# Side-chain swaps in an antibody Fv against Vibrio TusB/DsrH

The target, a putative sulphur relay protein of the TusB/DsrH family from Vibrio: MLHIIKTQSAIADAMSYVSDNDAILLVEDAVYVSNTEHSGFTHLSKSISQCYVLEADLNARGVVGFVNSNIQVVDFLGWVALTEQYQQSMTWE

The starting Fv: VH: QVELVQSGAEVKKPGESLKISCKGSGYDIGSRLVGWVRQAPGKGLEWMGIISLDVGPTRYSPSFQGQVTISADKSISTAYLQWSSLKASDTAMYYCARISKGLNLQDFLYWGQGTLVTVSS VL: DIALTQPASVSGSPGQSITISCTGTSSDVGSNRPVSWYQQHPGKAPKLMIYEDSKRPSGVSNRFSGSKSGNTASLTISGLQAEDEADYYCSSSGRNPTDTVFGGGTKLTVL

Folding the sequences together gives this model.
Amino acid sequence: MLHIIKTQSAIADAMSYVSDNDAILLVEDAVYVSNTEHSGFTHLSKSISQCYVLEADLNARGVVGFVNSNIQVVDFLGWVALTEQYQQSMTWE
Amino acid sequence: QVELVQSGAEVKKPGESLKISCKGSGYDIGSRLVGWVRQAPGKGLEWMGIISLDVGPTRYSPSFQGQVTISADKSISTAYLQWSSLKASDTAMYYCARISKGLNLQDFLYWGQGTLVTVSS
Amino acid sequence: DIALTQPASVSGSPGQSITISCTGTSSDVGSNRPVSWYQQHPGKAPKLMIYEDSKRPSGVSNRFSGSKSGNTASLTISGLQAEDEADYYCSSSGRNPTDTVFGGGTKLTVL
């Protein structure tokens, strides 16, 4: 399952449904949670190897330099690749 | 079941163009990502880039950005690697490889037989 | 950029166990990015032996095992056989998950 999380407030609920074979993609305002110093970051910690964040949304918010080094940053090809890898997705907002 | 067949060996001179191919077949062609890997004689593996066969976007290793063109023809399940002007340093074995469904995006399960490119005066 | 360091060569006798290391920065190996291992015989394409640090594809002998601790991944080959003589490459992802980084390779000699 690919979990696409759009908002900071949706992180806790979304992460409660993540299994070991899932991926998490942070988009829109959820990209702020990719910073280790963000209060919501602890929700990602156990699943950090499954976490991705959209570069375009980081750039739009000027926060690309603050992404935790353990979270992978994806561009358009990476987004396409994730959607091909996971046949089902769920959006959280 | 998945099979990747590459075009035959090439002997070229510096400055010549070249386009080599990698045709996929088999039941598990649902994976749409094809990567290219270079191996210079006696050297290690070097990732060159990757393409989605469906939508055609490519991603290049920084070492190969602007040096080669990766392209695809979705209608025949074929990826291409192309040089506009070969250099002697392009002499190498070139492999195509595909990711399998259910593996990570970096996990090349299926490999072509390789295409040897020799560039010499 | 991201680099994976392997020993240039290792050797062992038939029946022994040997271990090949793959060391990167915390952003490469120790950052929870999965490590894969490839075997390559001379003149042949690479073969995926280990993925996701420790998992084996179908058809790969259980003599091959993988592990990861800190910034170092390890490939262990038990019950070493003559046909295990090959080059071995570790790999991981770059910053983008579609970007593959290979280690420099390790030549295994079976004496």

The target site includes a largely hydrophobic helical face (F76, L77, V80, A81, L82) that ends in polar E84 and Q85. Beside it lie strand residues Y52, Q72 and V73, the acids E55 and D75, and a loop from V67 to I71.

Nothing here is assayed: all structures and effects on binding are a model's predictions. Binder residues are labelled heavy or light and numbered sequentially along each chain. Each variant is compared with the parent, the best design so far. The first parent is the starting Fv, which has no reliable placement on the target.

## Heavy G102N

This swap gives a CDR-H3 glycine, whose contacts are unknown, a small amide side chain. Predicted affinity is essentially unchanged. Heavy N102 only grazes target N21, Q85 and Y86, apparently too little to anchor the loop, and the parent stays.

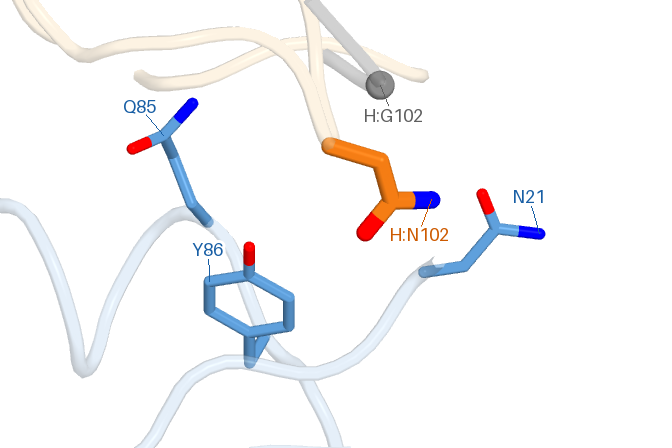
Heavy G102N with target N21, Q85 and Y86; close-ups show old side chains in gray, new ones in orange and target residues in blue. The close-ups each come from a single predicted structure, whose polar contacts are dashed; a bond that most other predictions lack is treated as absent in the text.

## Heavy P57L + light N96D

A CDR-H2 proline becomes leucine and a CDR-L3 asparagine becomes aspartate, neither having a defined partner in the parent. The pair makes no appreciable predicted difference and is dropped. The Fv still cannot be placed reliably, so there are no contacts to interpret.

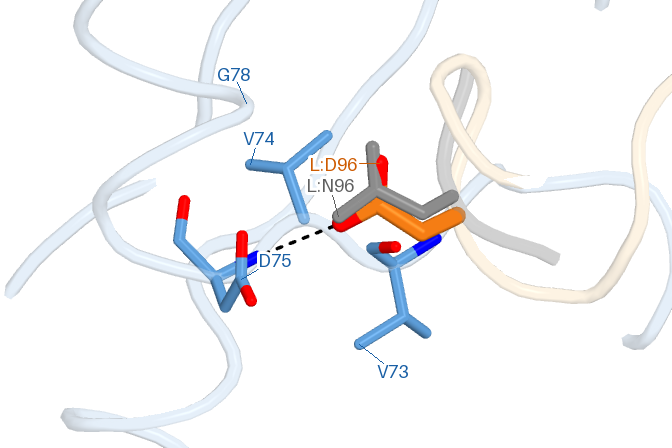
Light N96D with target V73, V74, D75 and G78.

## Light N96Y + light P97F

Adjacent CDR-L3 residues, still without assignable contacts, both become aromatic. Predicted affinity rises sharply, and this variant becomes the parent.

Light Y96 hydrogen-bonds to target E55 and rests against E55 and V73. Light F97 lies among target Y52, Q72, G78, A81 and L82, while its backbone pairs with that of V73. The rings plausibly give the loop a foothold where strand meets helix, though their contributions cannot be separated.

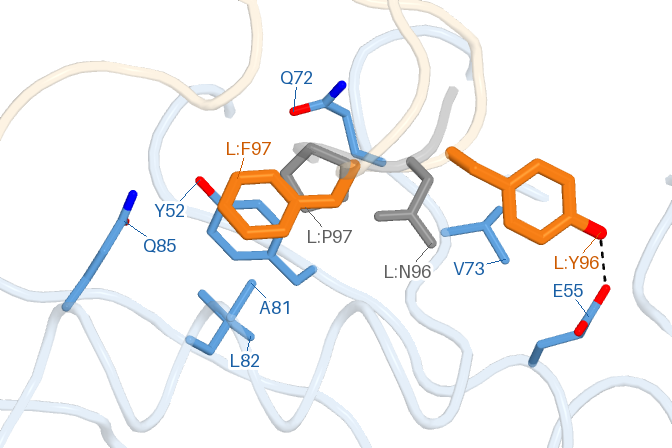
Light N96Y + light P97F with target Y52, E55, Q72, V73, A81, L82 and Q85.

## Heavy I50V

Heavy I50 in CDR-H2 brushes target L77, and valine shortens it by a carbon. The swap is predicted to be tolerated, without benefit, and is not kept. Valine makes the same glancing contact, suggesting that the extra carbon does little.

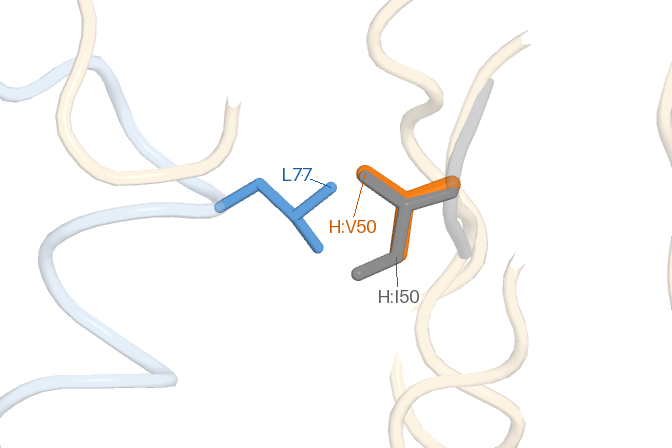
Heavy I50V with target L77.

## Light S31Q + light Y96R

Light S31 in CDR-L1 has no lasting target contact, whereas light Y96 bonds to target E55 and leans on V73. The variant is a poorer predicted binder, so the parent stands.

Light R96 forms a salt bridge with target E55 but loses the ring's packing, and light Q31 merely skims target S49. Charge pairing may be an inadequate substitute here, although the glutamine could share the blame.

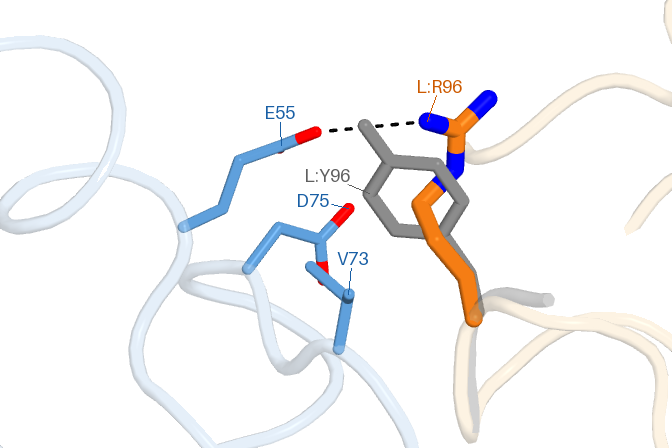
Light Y96R with target E55, V73 and D75.

## Heavy K101Q + heavy L105R + light R95Y

In CDR-H3, heavy K101 grazes target Q87 and heavy L105 sits against target A81. Light R95 in CDR-L3 pairs its backbone with that of target V73. Together the swaps give a predicted loss and are discarded.

Light Y95 keeps the backbone bond and adds packing against target V73, while heavy Q101 stays peripheral. Heavy R105 leaves target A81 and only brushes Y52 and Q85, and heavy D54 comes near the like-charged target E84. Putting a charge in place of a hydrophobic contact is one likely cost, but no swap is isolated.

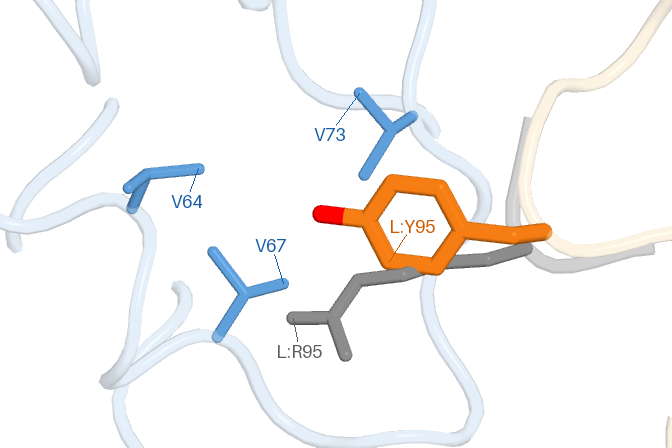
Light R95Y with target V64, V67 and V73.

## Heavy Q106N

Heavy Q106 in CDR-H3 makes no persistent contact with the target, and asparagine shortens it while keeping the amide. The swap is predicted to be advantageous and enters the parent.

Heavy N106 does not engage the target either. Elsewhere, light R33 settles against target Q72 and light Y96 against target D75. An indirect effect on loop position is possible, but local contacts do not explain the gain.

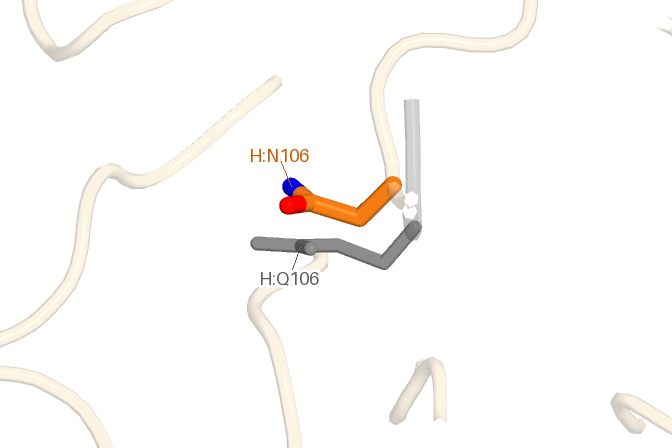
Heavy Q106N, with no target residue near enough to draw.

## Light Y96N + light T98S

Light Y96 now lies against target E55, V73 and D75, with its bond to E55 intact, and light T98 in the same loop rests on target L77. Predicted affinity holds about level, and the parent is retained.

Light N96 makes only faint contacts, but light S98 hydrogen-bonds to target D75 and the backbone of G78. Heavy K101 and N104 gain contacts with target E84 and Q85 respectively, while CDR-H1 loses its hold on target E84 and A81. The new contacts may offset the lost ones, so the tyrosine is replaceable in this setting.

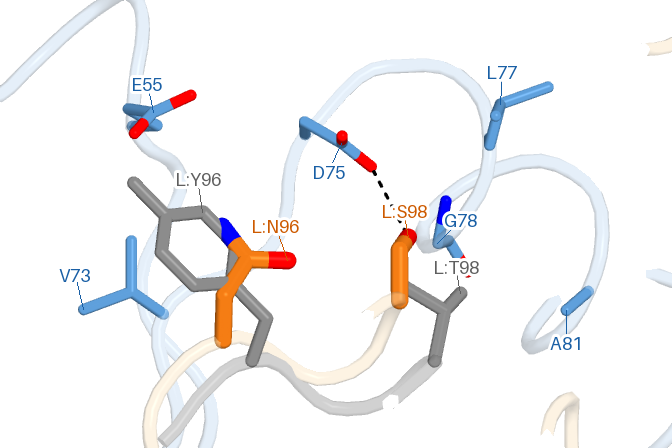
Light Y96N + light T98S with target E55, V73, D75, L77, G78 and A81.

## Heavy L103R + light N32G

Heavy L103 in CDR-H3 just reaches target Q85, while light N32 in CDR-L1 lies against target N70 and hydrogen-bonds to it. There is neither a predicted gain nor a loss, and the pair is not adopted.

Heavy R103 makes a backbone hydrogen bond to target Q85. Light G32 gives up target N70, which light S31 now contacts instead. These changes may roughly cancel.

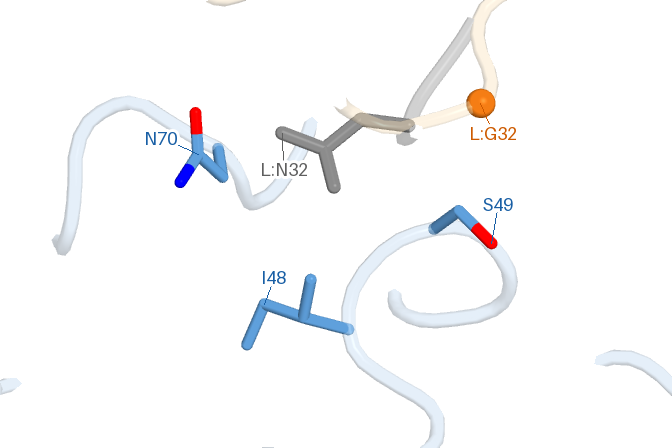
Light N32G with target I48, S49 and N70.

## Heavy L103R + light S31G + light F97P

Heavy L103 and light S31 graze target Q85 and S49 respectively. Light F97, here returned to proline, sits against target Y52, A81 and L82 and pairs with the backbone of V73. The variant is a better predicted binder, and all three swaps carry forward.

Light P97 contacts target Y52 and Q72, but proline has no backbone NH to donate. Heavy R103 loosely borders target D20, S49, Q50, Y52 and Y86, and light G31 skims target N70. Heavy S100 and G102 gain backbone hydrogen bonds to target Q85 and heavy R59 meets target L77, while light N32 and R33 release target N70 and Q72. A closer heavy-chain fit on the helix may outweigh the light-chain losses, though no single swap can be credited.

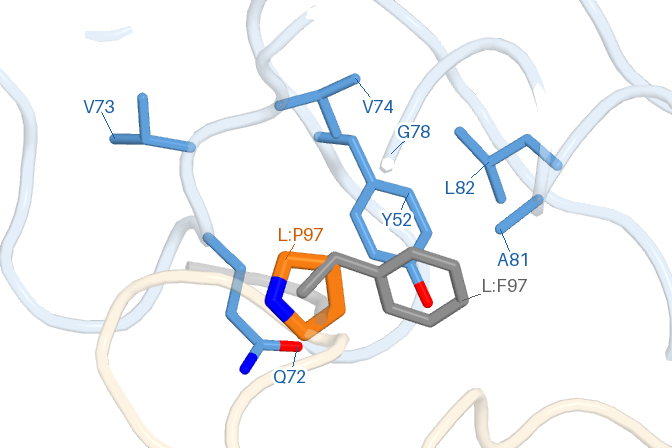
Light F97P with target Y52, Q72, V73, V74, G78, A81 and L82.

## Heavy V55K + light R95Y

Heavy V55 in CDR-H2 rests on target V80. Light R95 now hydrogen-bonds to the backbone of target V67, N68 and S69, besides pairing with V73. Predicted affinity falls, and the parent stays.

Heavy K55 still contacts target V80. Light Y95 keeps only packing against target V73, and light R33, S93 and G94 lose their bonds to target S69 or Q72. Tyrosine cannot mimic the way arginine donates to several carbonyls at once. That probably contributes here, but would not explain the earlier loss with light R95Y, whose parent lacks those loop bonds.

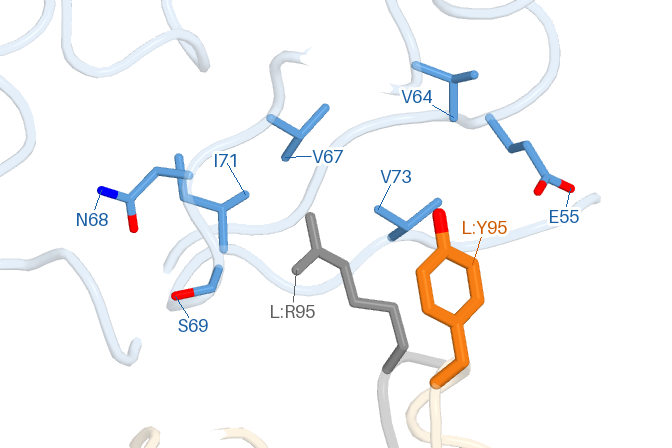
Light R95Y with target E55, V64, V67, N68, S69, I71 and V73.

## Heavy R32P

Heavy R32 in CDR-H1 makes a backbone hydrogen bond to target E84. Proline is predicted to be damaging and is not kept.

Heavy P32 touches target E84 without that bond, and new contacts from heavy R103 and light N32 do not compensate. The likely cause is proline's missing backbone NH, perhaps compounded by its constraint on loop shape.

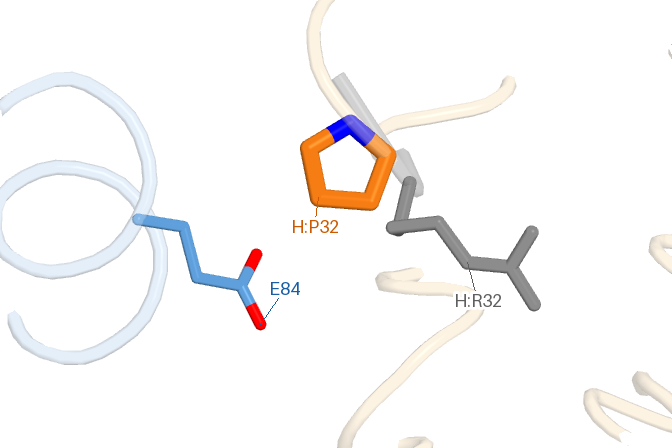
Heavy R32P with target E84.

## Heavy G102H + light Y96R

Heavy G102 bonds through its backbone to target Q85, and light Y96 spans target E55, V73 and D75. The result is a predicted loss, leaving the parent in place.

Heavy H102 preserves the backbone bond, and light R96 forms salt bridges with target E55 and D75. Again, arginine trades packing for charge pairing, which may not repay the cost of shedding water. The histidine's bulk could also contribute.

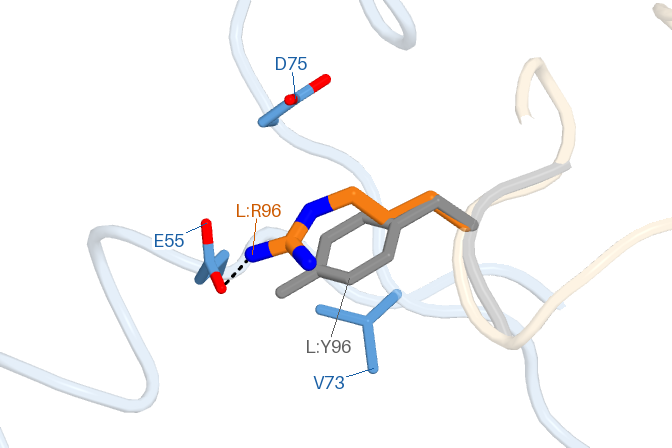
Light Y96R with target E55, V73 and D75.

## Heavy R103K + heavy L105I + light Y96N

Heavy R103 has only loose contacts, heavy L105 nestles against target A81, L82 and Q85, and light Y96 covers target E55, V73 and D75. Predicted affinity falls steeply, and the swaps are dropped.

Heavy K103 remains peripheral, and heavy I105 no longer reaches target L82. Light N96 bonds to target D75 but loses the tyrosine's packing and its bond to target E55, while light R33 lets go of target S69. Thinner packing in both chains may explain the fall, and light S98, which accompanies the earlier light Y96N, is absent.

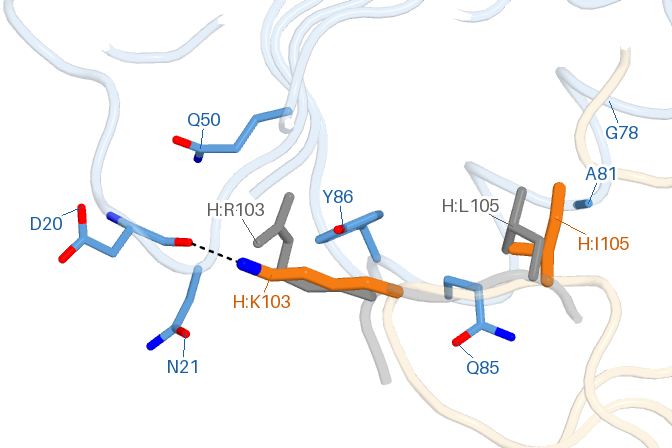
Heavy R103K + heavy L105I with target D20, N21, Q50, G78, A81, Q85 and Y86.

## Heavy P57A

Heavy P57 in CDR-H2 lies against target F76 and L77. With alanine the Fv is a poorer predicted binder, so proline stays.

Heavy A57 touches the same residues. Farther away, light S93 and G94 lose their bonds to target Q72 and light Y96 leaves target D75, although heavy N104 and light R33 gain contacts. Proline's rigidity may help set how the whole Fv sits.

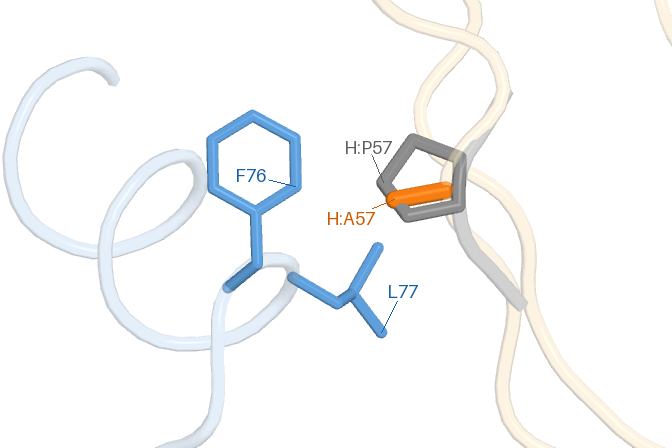
Heavy P57A with target F76 and L77.

## Light S26G

Light S26 in CDR-L1 makes only a passing contact with target N70. Removing its side chain gives a large predicted loss, and the parent is kept.

Light G26 has no stable target contact. Light N32 gains contacts with target S49 and N70, while light R33, light S93 and heavy R59 lose theirs with target S69, Q72 and L77 respectively. Glycine may loosen the loop, but the serine's own contact does not account for so large an effect.

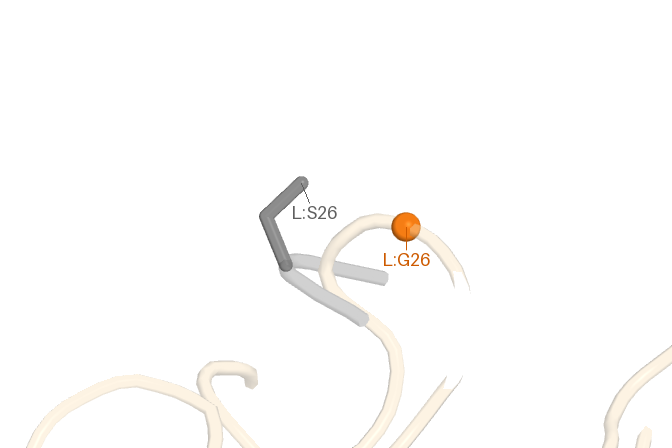
Light S26G, with the old binder laid onto the new pose and no target residue near enough to draw.

## The resulting Fv

The best design overall is a far better predicted binder than the start and has a confidently modelled interface. It carries heavy L103R + heavy Q106N + light S31G + light N96Y, with light 97 back at its original proline.

Its sequence: VH: QVELVQSGAEVKKPGESLKISCKGSGYDIGSRLVGWVRQAPGKGLEWMGIISLDVGPTRYSPSFQGQVTISADKSISTAYLQWSSLKASDTAMYYCARISKGRNLNDFLYWGQGTLVTVSS VL: DIALTQPASVSGSPGQSITISCTGTSSDVGGNRPVSWYQQHPGKAPKLMIYEDSKRPSGVSNRFSGSKSGNTASLTISGLQAEDEADYYCSSSGRYPTDTVFGGGTKLTVL

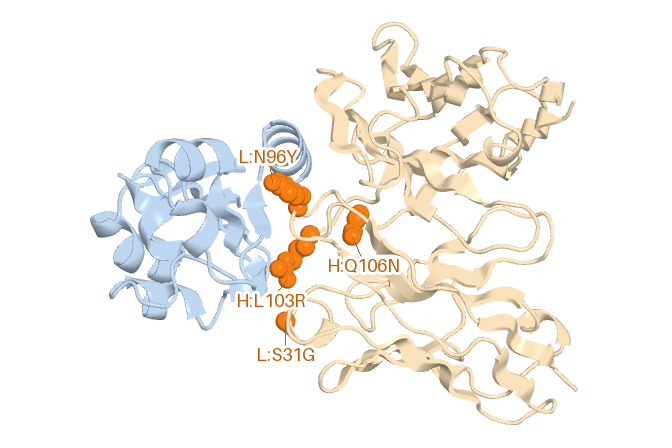
The whole final complex, with the target in pale blue, the binder in pale orange and side chains that differ from the start as orange spheres.

## What this target wants from a binder

Along the target's strands and adjoining loop, the predictions favor a CDR-L3 that combines hydrogen bonds with packing. Arginine at light 95 engages the backbone of target V67 to S69 and V73, while light S93 and G94 bond to target Q72. Tyrosine at light 96 suits target E55, V73 and D75, although asparagine is tolerated alongside light S98. Proline suffices at light 97 against target Y52.

On the helix, they favor nonpolar side chains: heavy L33, V55, P57 and L105 cover the face from target F76 to L82. At its polar end, target E84 takes hydrogen bonds from heavy S31 and the heavy R32 backbone, and target Q85 bonds with the backbones of heavy S100 and G102. Heavy R59 pairs with target D75, and away from the interface asparagine is preferred to glutamine at heavy 106.

The clearest swaps to avoid are heavy R32P, heavy P57A and especially light S26G, each predicted to be damaging alone. Light Y96R, light R95Y and replacements of heavy L105 appear only in poorer predicted binders, though always with other swaps. Overall, the predictions favor preserving packing, backbone bonds and the residues likely to shape the loops over adding salt bridges.